Fitting a nanobody to a SUKH-4 immunity protein

How does a binder grip a surface made largely of loops, where greasy side chains lie among acidic ones and backbone groups need hydrogen-bond partners? That is the problem posed by this site on a Streptomyces SUKH-4 immunity protein. All structures and binding effects here are computed, and experiments would be needed to confirm them.

Target sequence: MIAPVTAELLRGVFPAEQIARTPLDRQSAILGHTASRAFLADIGIPVAEGVLFEIRDDLADGLTPLLSHRPAADFSEYEGAPADFGHWIHLGKAVYSDIALDGTTGIVYDINDEVRAIQPMHTDLSSMVYGMWLLEKRRADYAPQGLNEMLPVEETERIADEIQAELSGIDPLPFAGPGWWEGVVADIAGGMW

Starting nanobody: QVQLQESGGGLVQPGGSLRLSCAASGDISSFYAAGWYRQSPGKQRELVATIRSNGATNHVYSVKGRFTISRENAKNAWYLQMNSLKPEDTGVYYCHAKKDFWEGSWGQGTQVTVSS

This is the structural model for those sequences.
Amino acid sequence: MIAPVTAELLRGVFPAEQIARTPLDRQSAILGHTASRAFLADIGIPVAEGVLFEIRDDLADGLTPLLSHRPAADFSEYEGAPADFGHWIHLGKAVYSDIALDGTTGIVYDINDEVRAIQPMHTDLSSMVYGMWLLEKRRADYAPQGLNEMLPVEETERIADEIQAELSGIDPLPFAGPGWWEGVVADIAGGMW
Amino acid sequence: QVQLQESGGGLVQPGGSLRLSCAASGDISSFYAAGWYRQSPGKQRELVATIRSNGATNHVYSVKGRFTISRENAKNAWYLQMNSLKPEDTGVYYCHAKKDFWEGSWGQGTQVTVSS
Repeated sequence: MIAPVTAELLRGVFPAEQIARTPLDRQSAILGHTASRAFLADIGIPVAEGVLFEIRDDLADGLTPLLSHRPAADFSEYEGAPADFGHWIHLGKAVYSDIALDGTTGIVYDINDEVRAIQPMHTDLSSMVYGMWLLEKRRADYAPQGLNEMLPVEETERIADEIQAELSGIDPLPFAGPGWWEGVVADIAGGMW
Repeated sequence: QVQLQESGGGLVQPGGSLRLSCAASGDISSFYAAGWYRQSPGKQRELVATIRSNGATNHVYSVKGRFTISRENAKNAWYLQMNSLKPEDTGVYYCHAKKDFWEGSWGQGTQVTVSS
């Protein structure tokens, strides 16, 4: 795990009931990546609104195989599709994307239906959860308190740049090219996150 | 799923004007915010201007007084009026709109080139 995420770090910004864990005895064999298994059991994933994408509400009950969610045939023309989705786990979704964990490598992927591409998004779960923690830690600085509030654009642009710099310093994947995190920081800069 | 399509880009000389349009396939009154972003070669997309559902607007410093974001519900579109264009304004301009936290759309982009 490449990011310094602990259960205590997360509880500093998320209430305990907003952190989903998957106990080891509920993790299927499709997740063979040992560090990811430990992370899900001991630390977990924030499930609060605005943490990055809509996290599955059933993570505490077990792991959903990606292929239970969507058949492999859906991805036959996708750029970057692996030869085998058999160890991939569905983590959640957004309008144009499914977010999945490769249970063999521990890499988190964006499966993007708009551009029909599958791209690495985070090196591991710790990087993804660090990003979620960073977003929540800074929320008061960049998020409007209501739909009609207009934050100063120079402040939201600065916060977006700071978030990008911090996350890029830990993990090269989120900003390696056009992708999910580019959209997140664009929304933060525009006061739309 | 709402689709967004930009138009109105092109080649223009410095000091010229362009008006970009962003046509939506769905009712734009349901979106709480929209914006225009631009991307120069080798750079990430950057904010240009935003508009909220109540009509409030925000423009980045480099375009204030030159660019104006607006919307027209009857035409189901957002606009960016660009005046006093400079070579630094060259890039691909993208429309972006948010319906709720999890539902937002990007257009495919329209090229704006400002050169002699």

Numbering runs sequentially along each chain, without an antibody scheme. Mutations are always in the nanobody.

1. What does T57L+W102F+G104W, spanning CDR2 and CDR3, do to the starting design? It is predicted to bind worse. Trp102 originally rests against the target's Leu52, Phe53 and Glu54, while the other two positions only graze the surface. A smaller ring might cover that patch less well, but the variant has no reliable pose to check.

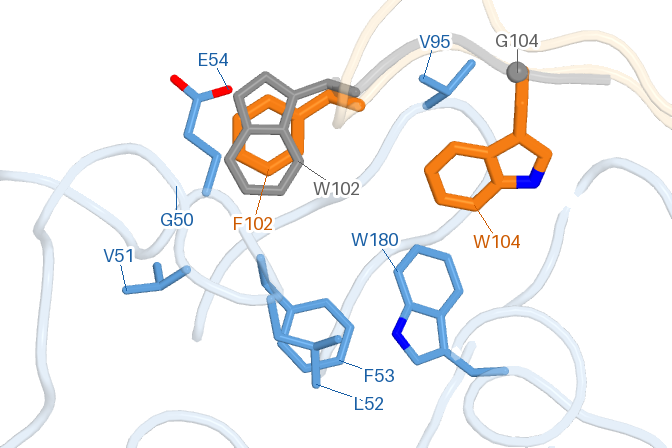
W102F and G104W near target Leu52, Phe53, Glu54 and Val95, with old side chains gray, new ones orange and target residues blue. Throughout, dashed lines are the polar contacts of just the one model drawn; some don't hold up in repeat predictions, and the text doesn't count them.

2. How about an aromatic ring in each CDR, A33W+T50F+K98Y? This is a predicted loss, with no dependable pose. Ala33 and Thr50 sit against target Met192 and Gly190, where rings may not fit. Tyrosine also cannot reproduce Lys98's salt bridge to target Asp187.

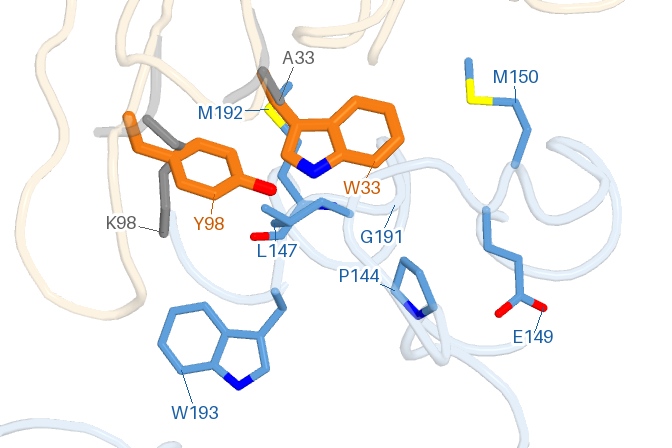
K98Y and A33W, overlaid on the earlier pose, near target Met192 and Trp193.

3. What happens with Y32W+G104Q+S105Q, in CDR1 and CDR3? The set is predicted to destabilize the complex. Tyr32 touches target Leu147 and hydrogen-bonds to the Met192 backbone; the other two positions merely brush target Tyr96. Tryptophan lacks tyrosine's hydroxyl, but with the placement uncertain, the cause stays open.

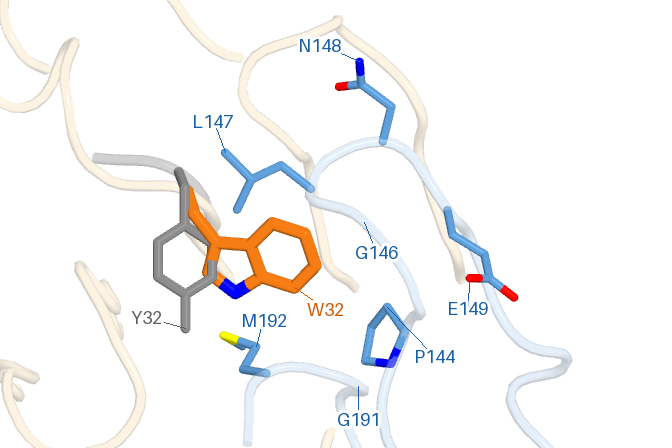
Y32W, overlaid on the earlier pose, near target Leu147 and Met192.

4. And R52Y+N54H+F101E, in CDR2 and CDR3? We expect a weaker binder, and get no trustworthy pose. Arg52 had bonded to the backbone of target Leu147 and Gly191, and Asn54 to target Asn148. Phe101 had leaned on target Gly50 and Trp193, probably poor company for a carboxylate.

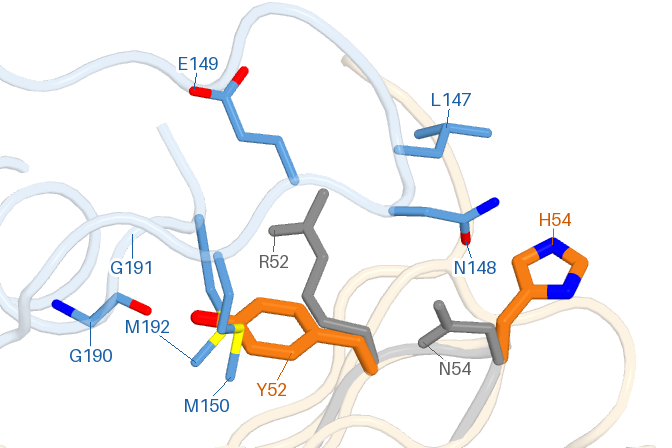
R52Y and N54H, overlaid on the earlier pose, near target Leu147, Asn148 and Gly191.

5. What does R52L do alone in CDR2? It is predicted to bind better, and becomes the best design so far. Leucine gives up arginine's backbone bonds but stays against target Met150, a suitably nonpolar partner. Thr50 gains a hydrogen bond to the target's Gly190 backbone, while Asn54 loses its bond and Phe101 and Trp102 shed some packing. This mixed exchange does not fully explain the result.

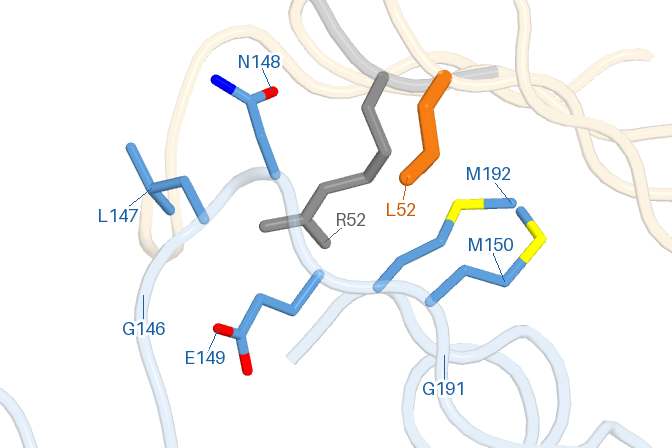
R52L near target Leu147, Met150 and Gly191.

6. With Leu52 carried forward, how does T50V+N54H+H59G fare in CDR2? The round brings a large predicted loss and no credible pose. Valine lacks the hydroxyl that could account for Thr50's bond to target Gly190, while Asn54 and His59 had little or no contact. Glycine may also loosen the nanobody; we cannot separate these effects.

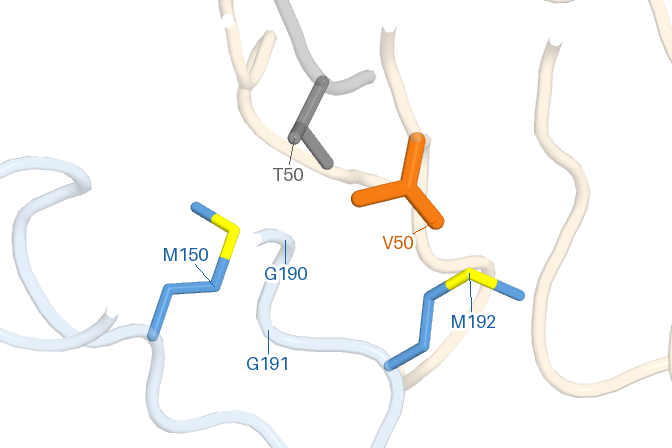
T50V near target Met150, Gly190 and Met192.

7. What about G35N+T50R+S105G, one mutation per CDR? It is predicted to bind far worse, and cannot be placed reliably. Thr50 lies against target Met192, which Gly35 just reaches, and Ser105 has no lasting contact. Larger polar groups may crowd that methionine.

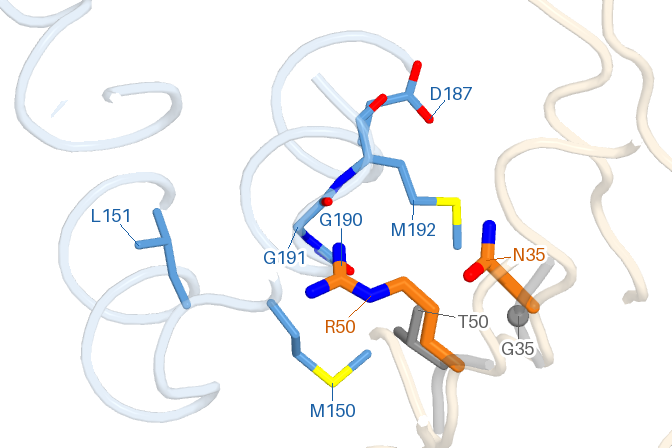
T50R and G35N, overlaid on the earlier pose, near target Gly190 and Met192.

8. What if T50F is the only mutation? It is predicted to destabilize the complex greatly, leaving no convincing pose. Here the loss belongs to one position. Threonine fits beside target Gly190 and Met192, so the likely trouble is a ring too big for that space.

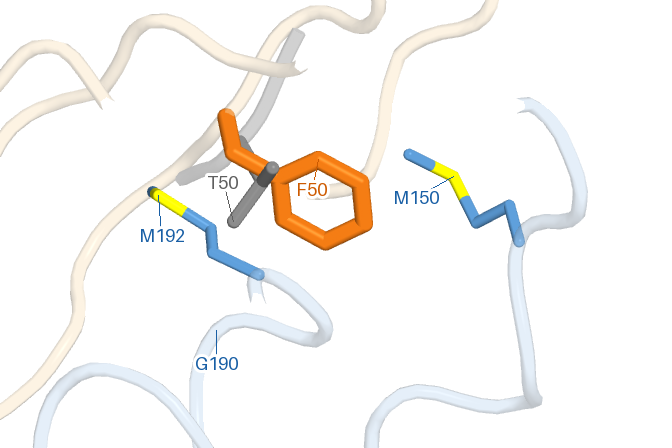
T50F, overlaid on the earlier pose, near target Met150, Gly190 and Met192.

9. How does N58R, farther along CDR2, perform by itself? A much weaker binder is expected. Asn58 has just a packing contact with target Val153. The variant yields no secure pose, so contacts cannot tell us why the longer, charged side chain is disfavored here.

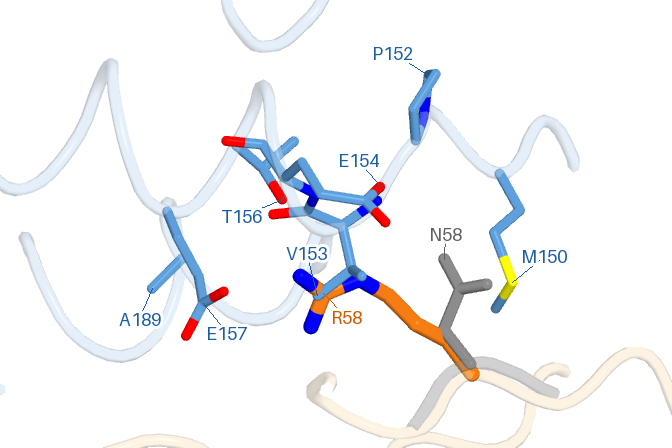
N58R, overlaid on the earlier pose, near target Val153, Thr156 and Glu157.

10. What follows from L52R+D100G+G104E, in CDR2 and CDR3? The predicted loss is large, and the pose is unresolved. Leu52 had rested on target Met150; neither CDR3 residue had a steady partner. The arginine reverses round 5, but moving a glycine and a negative charge could also reshape CDR3.

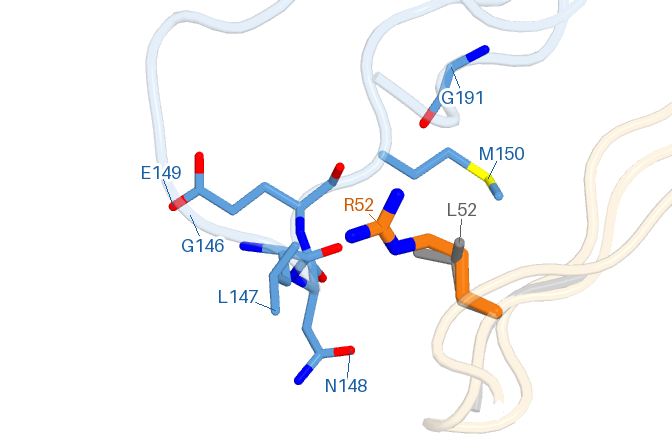
L52R, overlaid on the earlier pose, near target Leu147, Met150 and Gly191.

11. What does Y32N+N58R+E103K do across the three CDRs? It is predicted to stabilize the complex greatly, and is now the best design so far. Arg58 keeps the contact with target Val153, adds Met150 and Gly190, and hydrogen-bonds to Thr156 and the backbone of Leu151 and Ala189. Glu103 had no steady partner, whereas Lys103 forms a salt bridge with target Glu49. Asn32, like the tyrosine, touches target Leu147. Since N58R alone was a predicted loss, its value appears to depend on one or both companions.

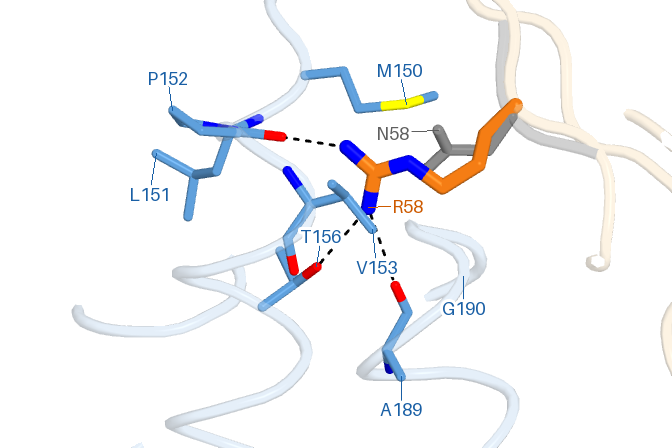
N58R, with the old binder overlaid on the new pose, near target Leu151, Thr156 and Ala189.

12. Building on those three, what about T50V+L52R+N54D in CDR2? This is a predicted gain, and we carry it forward. Val50 keeps threonine's packing on target Met150 and Met192, without the Gly190 bond. Arg52 still touches Met150 and, unlike leucine, bonds to the backbone of target Leu147, Gly191 and Trp193. Asp54 loses asparagine's backbone bond to target Asn148 and sits close to Glu149, a possible repulsion. T50V and L52R each appeared in earlier predicted losses, so context seems to matter.

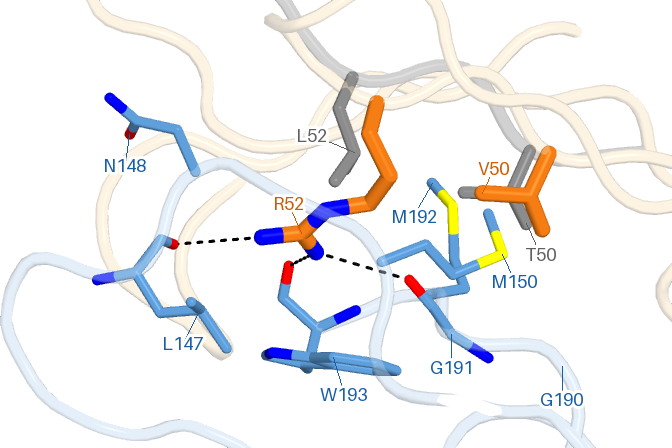
L52R and T50V near target Leu147, Met150, Gly191 and Trp193.

13. What does K98I do in CDR3? It is predicted to bind much worse. Isoleucine still touches target Met192 and Trp193, but loses lysine's salt bridge to Asp187 and its bond to the Met192 backbone. The nanobody shifts, giving up several framework contacts while Arg58 and His96 gain hydrogen bonds. Nonpolar packing apparently cannot substitute for the charged tip.

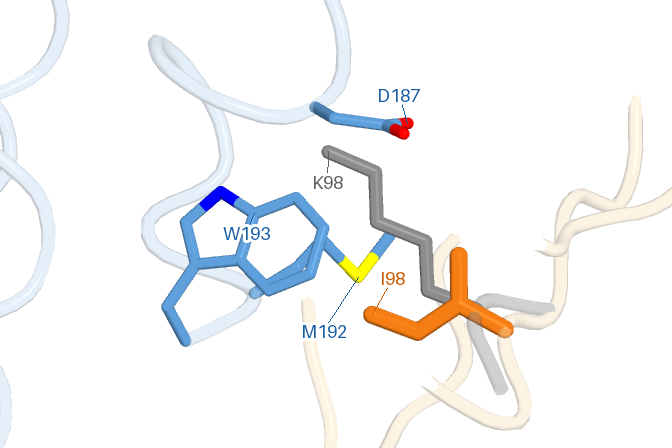
K98I, with the old binder overlaid on the new pose, near target Asp187, Met192 and Trp193.

14. And T57K+R58N+H96K, in CDR2 and CDR3? This variant is expected to be a far weaker binder. Asn58 retains only target Val153 from arginine's network. Lys57 finds no lasting partner, and Lys96 touches target Met192 as histidine did, though Tyr37 and Leu47 lose that contact. Losing Arg58's bonds is a plausible cause, but is not tested alone.

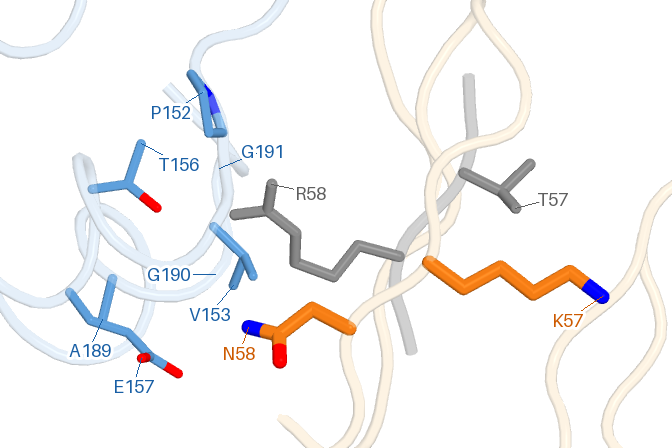
R58N and T57K near target Val153, Thr156 and Ala189.

15. How does V50L+R52Y+S53D fare in CDR2? It is predicted to destabilize the complex sharply, with no reliable pose. Leucine may overfill Val50's place by target Met150 and Met192, and tyrosine is unlikely to match Arg52's backbone bonds. Ser53 only grazed target Asn148, but aspartate there adds negative charge beside Asp54.

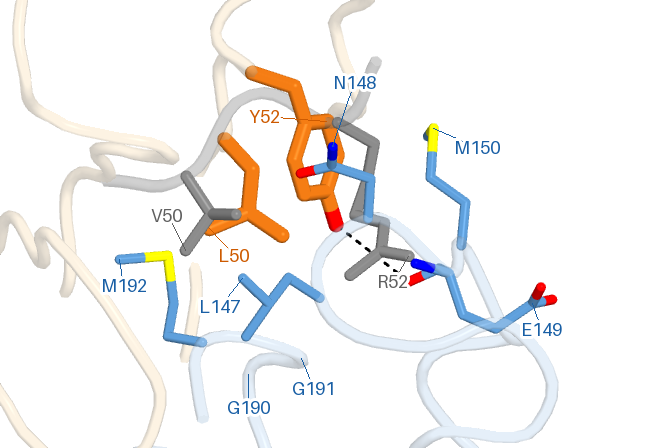
R52Y and V50L near target Leu147, Met150 and Met192.

16. What about S53A+D54W+F101L, in CDR2 and CDR3? We see a large predicted loss, and the placement is uncertain. Ser53 contributed little contact, Asp54 lay against target Asn148 and Glu149, and Phe101 against target Trp193. Tryptophan may be too bulky for that polar loop, or leucine a poorer partner for the indole ring.

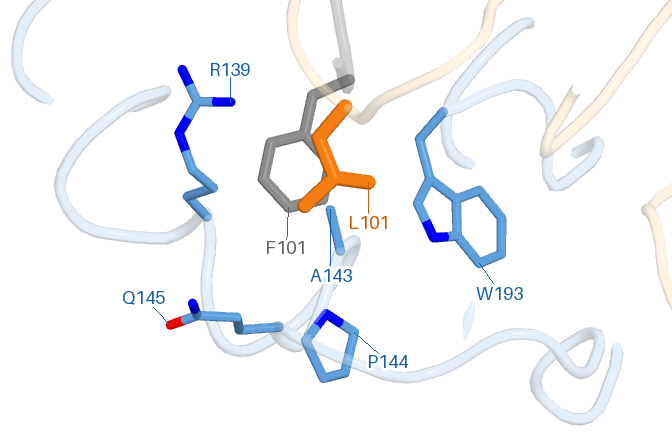
F101L, overlaid on the earlier pose, near target Pro144 and Trp193.

The best design overall comes from round 12. It carries Y32N+T50V+N54D+N58R+E103K, with Arg52 restored, and is predicted to bind far better than the start, through a confidently modelled interface.

Final nanobody: QVQLQESGGGLVQPGGSLRLSCAASGDISSFNAAGWYRQSPGKQRELVAVIRSDGATRHVYSVKGRFTISRENAKNAWYLQMNSLKPEDTGVYYCHAKKDFWKGSWGQGTQVTVSS

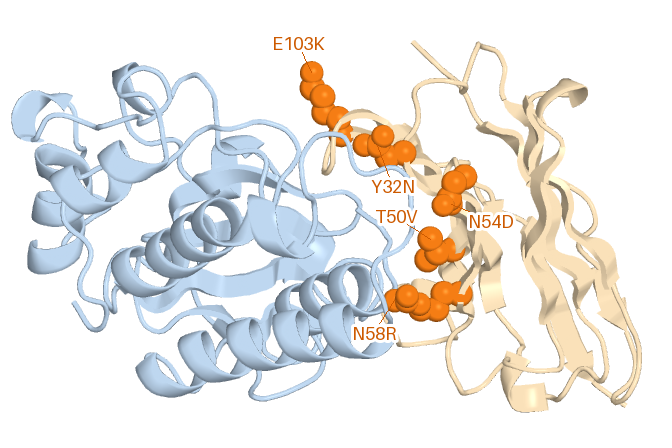
The final complex, target pale blue and nanobody pale orange, with side chains that differ from the start as orange spheres.

So what does this target want? The predictions favor long, positive side chains with specific partners: Lys98 for target Asp187, Lys103 for target Glu49, and Arg52 and Arg58 for the backbone of the target's loops and nearby helix end. Lys98 has the cleanest evidence; both arginines depend on their surroundings.

The predictions also favor compact threonine or valine at position 50, against target Met150 and Met192. The final model keeps Phe101 on target Trp193 and Trp102 on target Gly50, Val51 and Tyr142, with framework Tyr37, Gln44 and Arg45 bonding to target Asp187, Tyr96 and Glu114, respectively. They argue against bulk at position 50, a purely nonpolar residue at 98, and assuming that a mutation behaves the same way in every combination.